Interviewer: How does a binder grip a site where exposed loop backbone, hydrophobic side chains and scattered charges all lie together? That is the problem on this target, the glycine cleavage system transcriptional repressor from Gammaproteobacteria.

The target sequence is: MNYLVVCALGEKQPGIVYELSKLASQTGCNIVESRMTTMGREFSLMMLLQGEWNALAKMEHQVPVVATRLGLTTMIKRTTEAAPQADAIPYRLQITAKDNPGIIGDIAEFLAEHQIPIIELNSDSFTPPHSGTAMVRLTLVIHVPGHARIADLREEFTNFCDDRNLDAIMEPYGQIV

The starting design, a 63-residue minibinder, is: SAAELQRAFEQRMREVEQARREGVISDKLAGNFKNNLEGAQPNPRDLAFLIQFIKQRLEKAYQ

The predicted pose of the binder on its target:
């Protein structure tokens, strides 16, 4: 099965998602996964498409045409689906802390040292009105490898956060209700 | 209840071992599933999640 990743960046405007989704449908590609958001004045998107080799080739040809019309910068890459790991356990980390330039790097280092991939990271800055102190809220989705013991990871993560005065929650995250 | 959770844990452990014996899952995957269940015991929310997570993975493996 063939896959294509399409990334797009450009100024916010209505209809970007509609136009790109319509194009995927018209070329015979299925959108397997997508991430779409606004950041500042820009709209950003990443889509994983699945289709026959020829359908993906049409998408590769047509995306630049639609992108030019919409004023989007794009990147396109042929790829494969990641092998599923039946024993990788999804967890969510929620971290609130004083906004500090090294905090994301420190968390990424902790996770890398434990061989834990970050699947998604979202960060938001805010300033509570009564304190005036810039704060950051991080939400991460991670996949804990099957050989890791959750209790040990929780303890180490708690110690890591305590040492850095981070307010954090680690909880199972799943498609299972 | 804690007793219900303990019974579910024990049942899932037995089901993982049976799937291994039947060749439905590999020795490595079965070992990791047991490690996950045992590692989750200190936290009831982790354990409840893993019991269901592994149940669904076993169901898929038998299909």
């Amino acid at each position: 099965m063939n896959y294509l990743v399409v990334c797009a960046l450009g100024e916010k405007q209505p209809g970007i998602v509609y136009e790109l989704s319509k194009l995927a449908s018209q070329t015979g590609c299925n959108i397997v996964e997508s991430r779409m958001t606004t950041m500042g004045r820009e709209f950003s998107l990443m889509m994983l498409l699945q289709g026959e080799w020829n359908a993906l080739a049409k998408m590769e040809h047509q995306v630049p045409v639609v992108a030019t019309r919409l004023g989007l910068t794009t990147m396109i890459k042929r790829t494969t689906e990641a092998a599923p790991q039946a024993d990788a356990i999804p967890y969510r980390l929620q971290i609130t802390a004083k906004d500090n330039p090294g905090i994301i790097g420190d968390i990424a280092e902790f996770l890398a040292e434990h061989q834990i991939p970050i699947i998604e990271l979202n960060s938001d800055s805010f300033t509570p009105p009564h304190s005036g102190t810039a704060m950051v809220r991080l939400t991460l989705v991670i996949h804990v490898p099957g050989h890791a013991r959750i209790a040990d990871l929780r303890e180490e993560f708690t110690n890591f956060c305590d040492d850095r005065n981070l307010d954090a929650i680690m909880e199972p995250y799943g498609q299972i209700v | 209840s804690a007793a219900e959770l303990q019974r579910a844990f024990e049942q899932r452990m037995r089901e993982v071992e049976q799937a291994r014996r039947e060749g439905v899952i590999s020795d490595k995957l079965a070992g990791n599933f047991k490690n996950n269940l045992e590692g989750a015991q200190p936290n009831p929310r982790d354990l409840a999640f893993l019991i269901q997570f592994i149940k669904q993975r076993l169901e898929k493996a038998y299909q």

Designer: It has to match polar groups with hydrogen bonds while covering the hydrophobic ones, and this binder works mainly through its second and third helices. Every structure and binding outcome here is computed, and nothing is measured. Each round makes replacements in the binder's parent sequence, the best design so far, which changes only when predicted binding improves.

Interviewer: I only have budget for variants that improve binding. Does Arg45Gln with Arg57Lys qualify?

Designer: It doesn't; predicted binding is flat. Both sit in helix 3. Arg45 gives up a salt bridge with the target's Glu171, and glutamine rests against neighbouring Pro172 instead. Lys57 touches the target's Ala86 as arginine does. Elsewhere, the binder's Gln56 gains a hydrogen bond to the target's Val177 backbone, while binder Phe33 leaves Ala86. The salt bridge seems either dispensable or compensated.

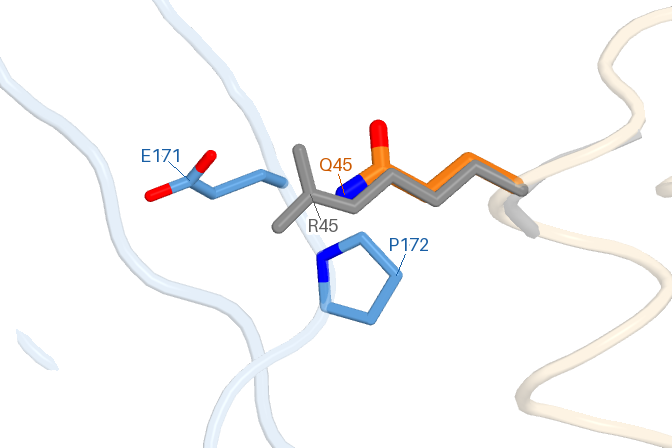
Arg45Gln is shown beside the target's Glu171 and Pro172, with the old side chain gray, the new one orange and target residues blue. The close-ups each come from a single predicted structure, whose polar contacts are dashed; some don't hold up in repeat predictions, and the text doesn't count them.

Interviewer: Classify the effect of Arg45Ala with Gln52Met on binding: increased, decreased or unchanged?

Designer: Essentially unchanged, by prediction. Alanine loses the salt bridge and only grazes the target's Pro172. Further along helix 3, methionine brushes the target's Ile176 as lightly as glutamine does. With no evident compensation, I infer that Arg45 contributes little.

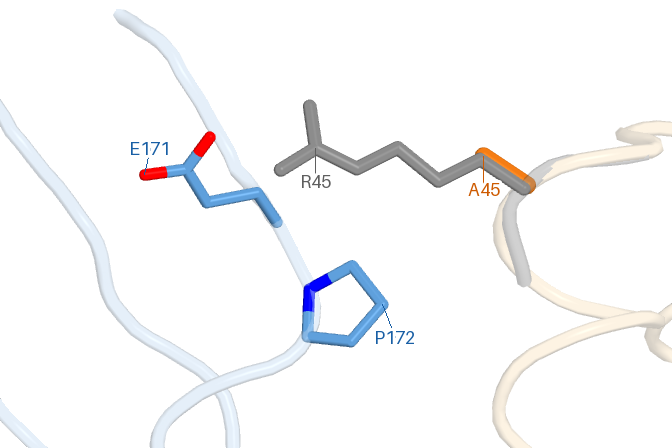
Arg45Ala is shown with the target's Glu171 and Pro172.

Interviewer: After Asp46Arg, does the binder attach better than before?

Designer: No, it is predicted to attach far less well. Asp46, in helix 3, lies against the target's Tyr91, hydrogen-bonds to it, and forms a salt bridge with the target's Arg154. The variant has no reliable modelled placement, so its contacts are unknown. A long, positive side chain probably fits badly beside another arginine.

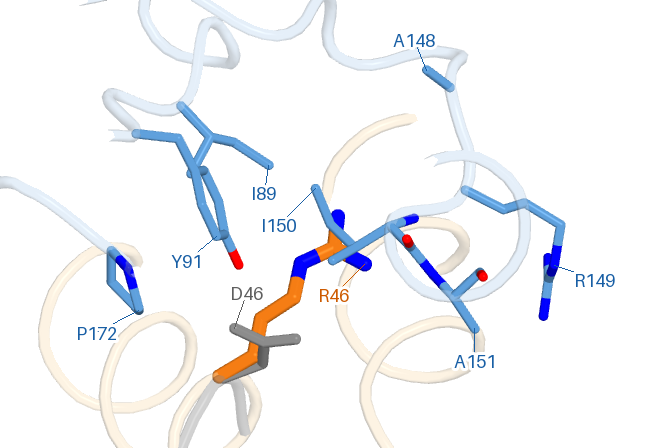
Asp46Arg is laid onto the parent's pose, near target residues including Tyr91, Arg149 and Ile150.

Interviewer: Does Asn35Asp with Asp46Ser weaken or strengthen the association?

Designer: It weakens it greatly in the prediction, leaving no trustworthy arrangement. In helix 2 of the parent, Asn35 hydrogen-bonds to the target's Arg149 and to the backbone of its Gly146, His147 and Ala148. Aspartate lacks the amide's hydrogen-bond donor, and serine at 46 cannot form a salt bridge. Either loss could be responsible.

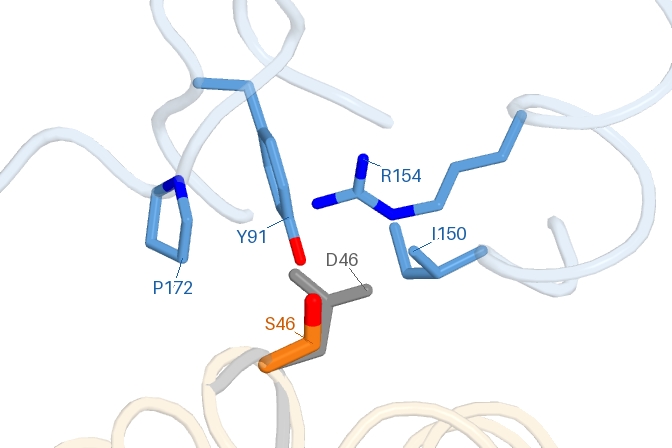
Asp46Ser is laid onto the parent's pose beside the target's Tyr91, Ile150, Arg154 and Pro172.

Interviewer: Does Asp46Tyr with Arg57Leu earn a place in my budget?

Designer: It doesn't; predicted binding falls steeply, and the binder's position becomes uncertain. Tyrosine puts a bulky neutral ring where a small acid pairs with the target's Arg154. Leucine shortens the side chain that reaches the target's Ala86. I suspect position 46, though this pair cannot separate them.

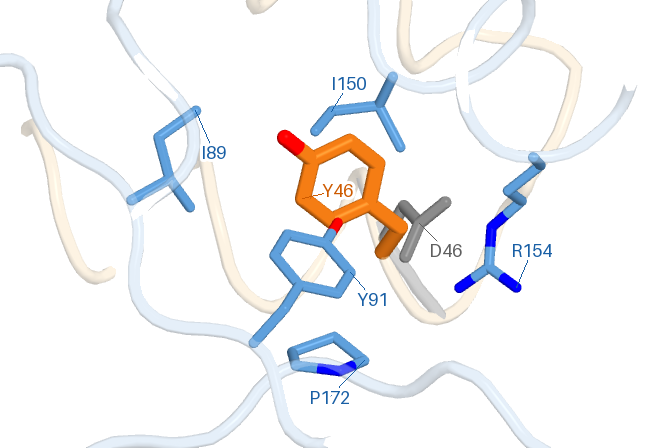
Asp46Tyr is overlaid on the parent's pose, with target residues including Tyr91 and Arg154.

Interviewer: How would you classify binding for Asp46Tyr with Leu50Val?

Designer: Greatly decreased, as computed, again without a dependable complex. Leu50, in helix 3, rests on the target's Ile89, which valine might reach less well. The tyrosine shared with the previous round is the simpler explanation.

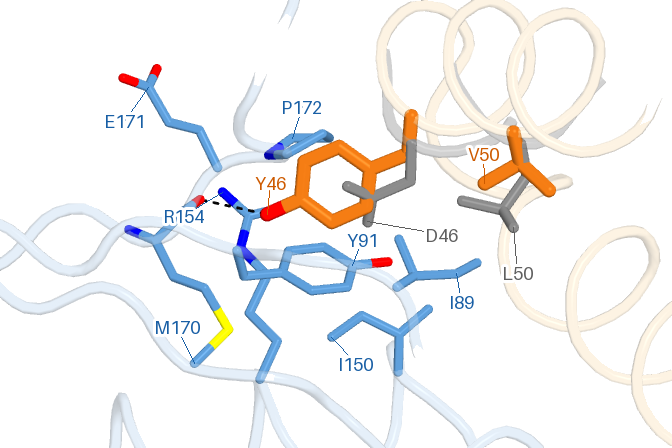
Asp46Tyr and Leu50Val appear with target residues including Ile89, Tyr91 and Arg154.

Interviewer: Does Asn35Gln make the binder attach better?

Designer: No, it is expected to attach less well. Glutamine keeps the hydrogen bond to the target's His147 backbone, loses those to Gly146 and Ala148, and merely leans on Arg149. The binder's Phe33 also leaves the target's Ala86. The extra methylene apparently carries the amide beyond where this loop can best engage it.

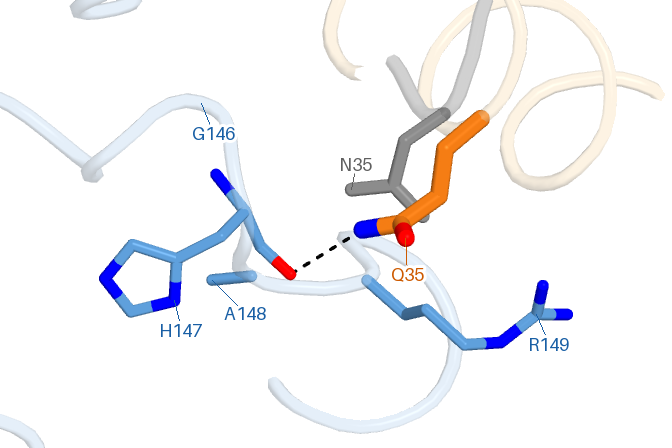
Asn35Gln is shown with the target's Gly146, His147, Ala148 and Arg149.

Interviewer: Is the association weaker or stronger with Asp46Asn and Gln56Asp?

Designer: Much weaker, by prediction, with no credible docking. Asparagine keeps roughly the shape of Asp46 without its charge, which suggests that pairing with the target's Arg154 matters. Gln56, in helix 3, has no lasting target contact in the parent, but a new acid there could share the blame.

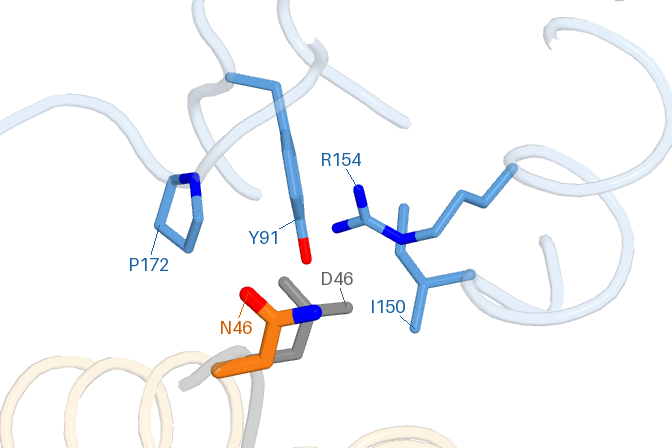
Asp46Asn is shown with the target's Tyr91, Ile150, Arg154 and Pro172.

Interviewer: Would Leu50Phe with Arg57Leu qualify for the budget?

Designer: It wouldn't; modelled binding goes down. Phe50 keeps the target's Ile89 and reaches its Ile150, which the binder's Asp46 now touches too. But Leu57 lets go of the target's Ala86, as do binder residues Leu29 and Phe33, and binder Asn32 no longer nestles against target Asp87. Loosening that loop may outweigh the added contacts.

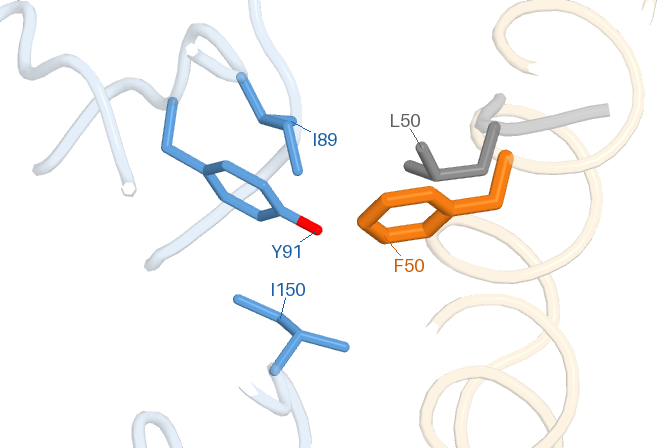
Leu50Phe is shown with the target's Ile89, Tyr91 and Ile150.

Interviewer: With Asn32Gly, is binding increased, decreased or unchanged?

Designer: Decreased, in the prediction. Asn32, in helix 2, hydrogen-bonds to the target's Asp87 and lies against both Asp87 and Gly146, whereas glycine just skims Gly146. The binder's Leu29 and Phe33 lose contacts as well. Its Lys28 now meets target His147, and its Asn36 bonds to the target backbone at Ala148 and Ile150, but these gains seem insufficient. Glycine may also loosen the helix.

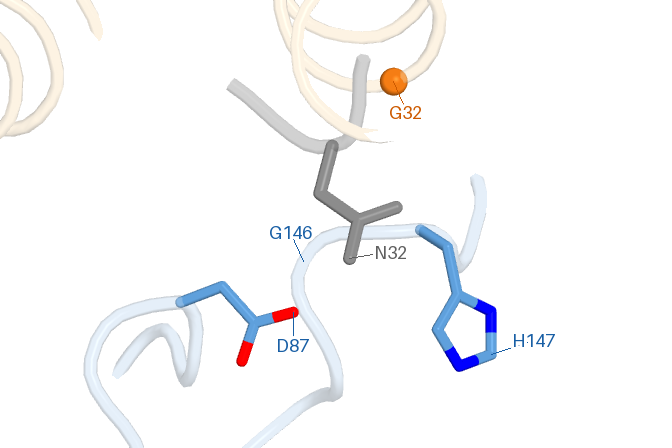
Asn32Gly is shown with the target's Asp87, Gly146 and His147.

Interviewer: After Lys34Met with Gly39Ser, does the binder attach better?

Designer: Yes, it is predicted to attach better, and both helix 2 replacements enter the parent sequence. Gly39 offers only a backbone hydrogen bond to the target's Ala151. Serine settles against the target's Arg149 and bonds to the backbone of Ile150 and Ala151, a setting suited to a small polar residue. Position 34 has no steady target contact before or after, so serine is the likelier contributor, although neither is tried alone.

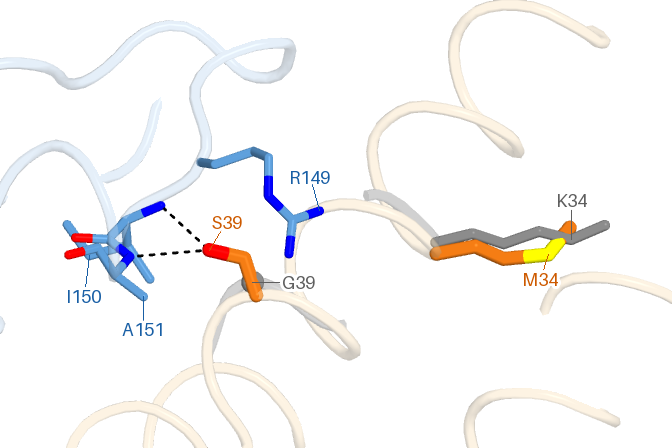
Gly39Ser and Lys34Met appear with the target's Arg149, Ile150 and Ala151.

Interviewer: On that parent sequence, does Asp46Phe weaken or strengthen the association?

Designer: It weakens it severely, as modelled, and no convincing complex emerges. Phenylalanine can supply neither the hydrogen bond to the target's Tyr91 nor the salt bridge with its Arg154. Hydrophobic bulk appears to be no substitute.

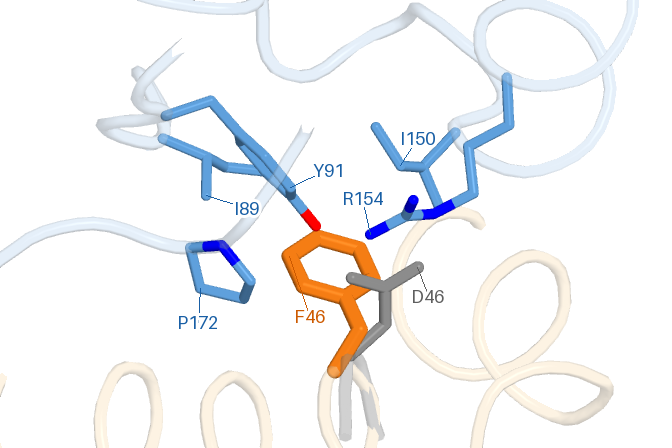
Asp46Phe is laid onto the parent's pose, near target residues including Tyr91, Ile150 and Arg154.

Interviewer: Does Glu22Lys qualify as an improvement worth paying for?

Designer: It doesn't; computed binding is flat. This helix 1 position makes no persistent target contact with either residue, which probably explains why reversing its charge matters so little.

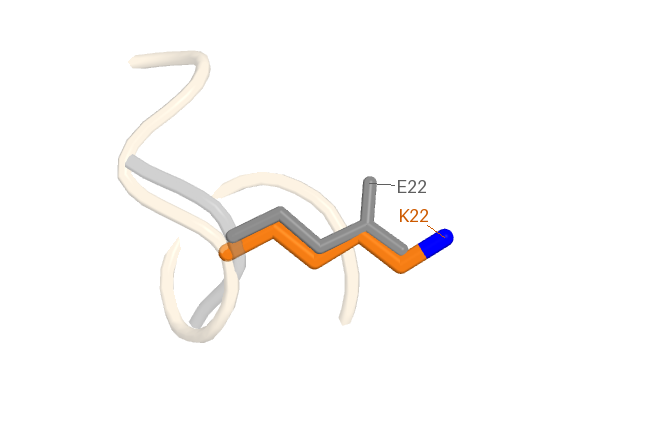
Glu22Lys is shown with no target residue close enough to draw.

Interviewer: Classify the effect of Asn36Val with Phe53Tyr.

Designer: Predicted binding is greatly decreased. In helix 2, Asn36 touches the target's Ile89 and hydrogen-bonds to its Gly146 backbone, while valine only rests against Gly146. In helix 3, Tyr53 keeps the target's Ile89 and Pro90, loses Ile176 and bonds to the Ala88 backbone. The binder's Ser39 now bonds to target Ala151 through its own backbone, and binder Pro42 touches that alanine. Losing the amide at 36 or accommodating a hydroxyl at 53 could each be costly.

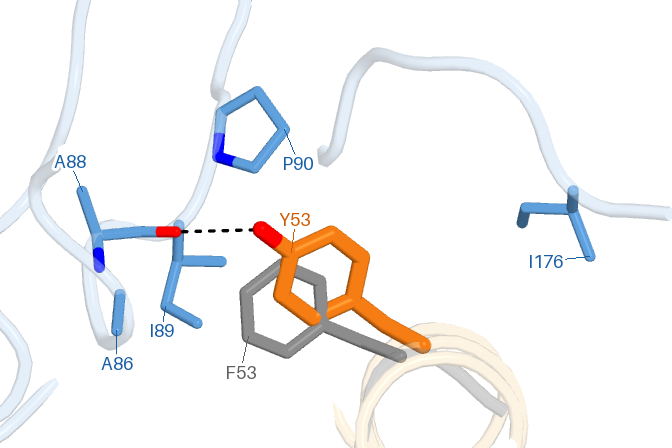
Phe53Tyr is shown with target residues including Ala88, Ile89, Pro90 and Ile176.

Interviewer: Does the binder attach better with Asn35His?

Designer: No, less well, according to the prediction. Histidine retains hydrogen bonds to the target's His147 and Ala148 backbone and lies against His147 and Arg149, but loses the bonds to Gly146 and Arg149. The binder's Asn36 loses its Gly146 bond too. Like glutamine, the ring seems unable to reproduce asparagine's geometry.

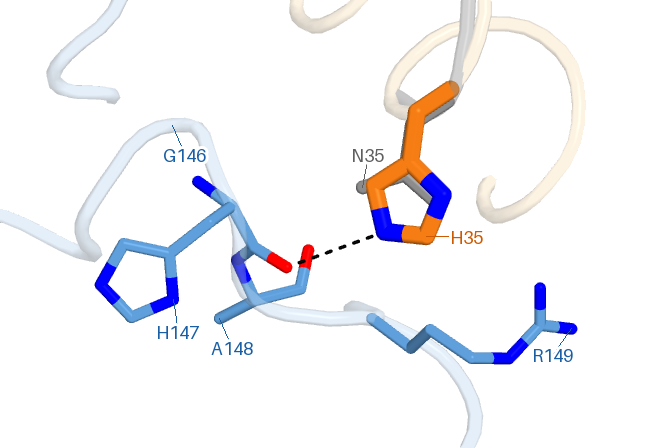
Asn35His is shown with the target's Gly146, His147, Ala148 and Arg149.

Interviewer: Does Phe49Tyr with Leu50Phe strengthen the association or weaken it?

Designer: It weakens it sharply, by computation. In helix 3, Tyr49 keeps the target's Ile89, Pro172 and Ile176 but loses Pro90, while Phe50 stays on Ile89. The binder's Asp46 gains contact with target Ile150, but its Leu29 leaves target Ala86 and Asp87, and its Asn32 stops pressing on Asp87. Both Phe50 variants loosen this loop contact, so extra bulk may shift the binder, though neither isolates that effect.

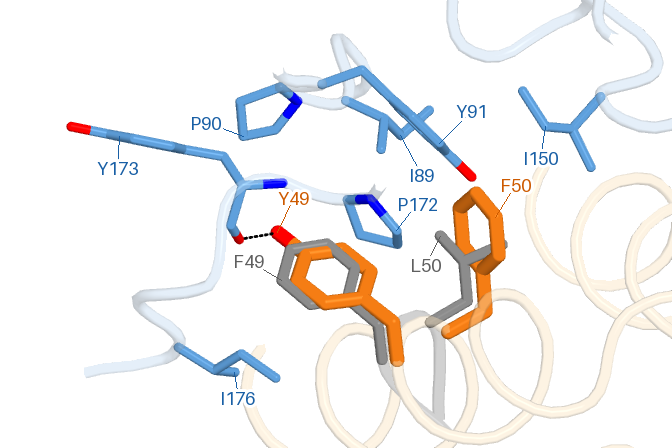
Phe49Tyr and Leu50Phe appear with target residues including Ile89, Pro90, Pro172 and Ile176.

Interviewer: Should my budget cover Ser39Asp with Asp46His?

Designer: No; expected binding drops a long way, with no reliable placement. Histidine removes the negative charge facing the target's Arg154, and aspartate replaces a hydroxyl near the target's backbone with a group that cannot donate a hydrogen bond. Position 46 could explain it all, so Asp39 remains hard to judge.

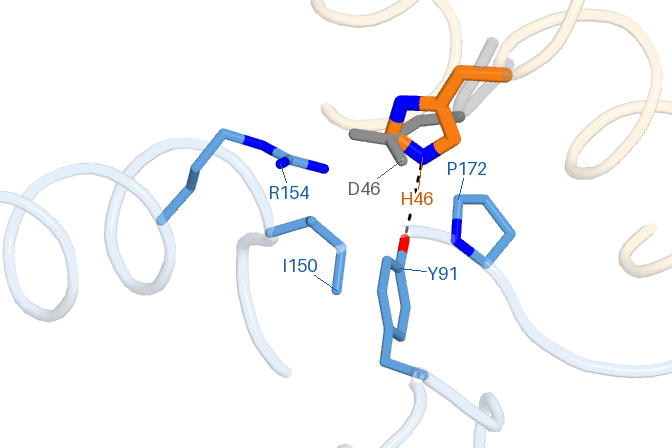
Asp46His is shown with the target's Tyr91, Ile150, Arg154 and Pro172.

Interviewer: Is binding increased, decreased or unchanged by Asn36Gln?

Designer: Increased, in the prediction, so it joins the parent sequence. Glutamine stays against the target's Ile89 but moves its hydrogen bond from the target's Gly146 backbone to that of Asp87. The longer reach plausibly secures helix 2 to the loop that the binder's Leu29, Asn32 and Phe33 already touch. The same lengthening lowers predicted binding at position 35, so the best amide seems to depend on the distance to its partner.

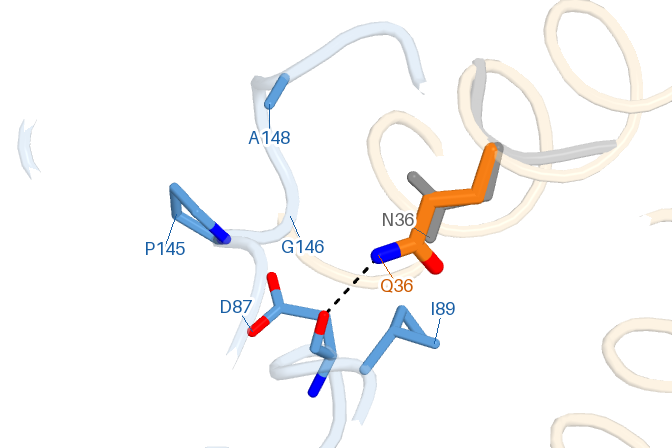
Asn36Gln is shown with target residues including Asp87, Ile89 and Gly146.

Interviewer: After Gln56Asn with Lys60Glu, does the binder attach better?

Designer: No, it is predicted to attach about as before. Neither helix 3 position holds a steady target contact with its old or new residue, and the parent sequence stays as it is.

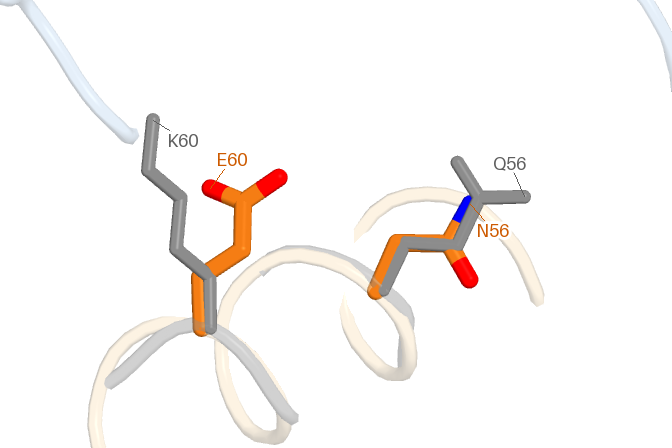
Gln56Asn and Lys60Glu are shown with no target residue near enough to draw.

Interviewer: Which design is best overall?

Designer: The one carrying Lys34Met, Asn36Gln and Gly39Ser. Its predicted binding is far better than the starting design's, and its interface is modelled with confidence.

Its sequence is: SAAELQRAFEQRMREVEQARREGVISDKLAGNFMNQLESAQPNPRDLAFLIQFIKQRLEKAYQ

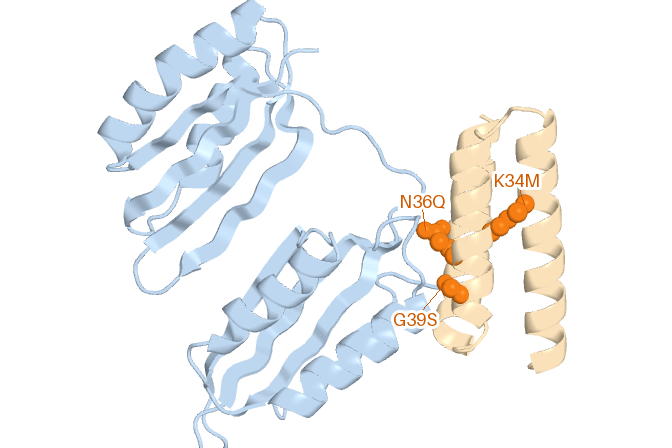
The final complex shows the target in pale blue and the binder in pale orange, with side chains that differ from the start as orange spheres.

Interviewer: What does this target want from a binder?

Designer: Above all, the predictions favor aspartate at binder position 46, facing the target's Tyr91 and Arg154. Every variant without it fares far worse. Along helix 2 they favor polar side chains of fitting length: Asn32 for the target's Asp87, Asn35 for its loop from Gly146 to Arg149, and Gln36 for the Asp87 backbone. Ser39, beside the target's Ile150 backbone, probably helps too, though it arrives with Met34.

Hydrophobic contacts complete the favored interface. The binder's Leu29 and Phe33 cover the target's Ala86 and Asp87, while its Phe49, Leu50 and Phe53 gather around target Ile89. Binder positions 22, 45, 52 and 60 appear to tolerate the replacements tried, as do 56 with asparagine and 57 with lysine.

The predictions argue against replacing the binder's Asp46, enlarging Asn35 or removing the side chain at 32. On the weaker evidence of paired replacements, they also discourage valine at 36, phenylalanine at 50, and tyrosine at 49 or 53.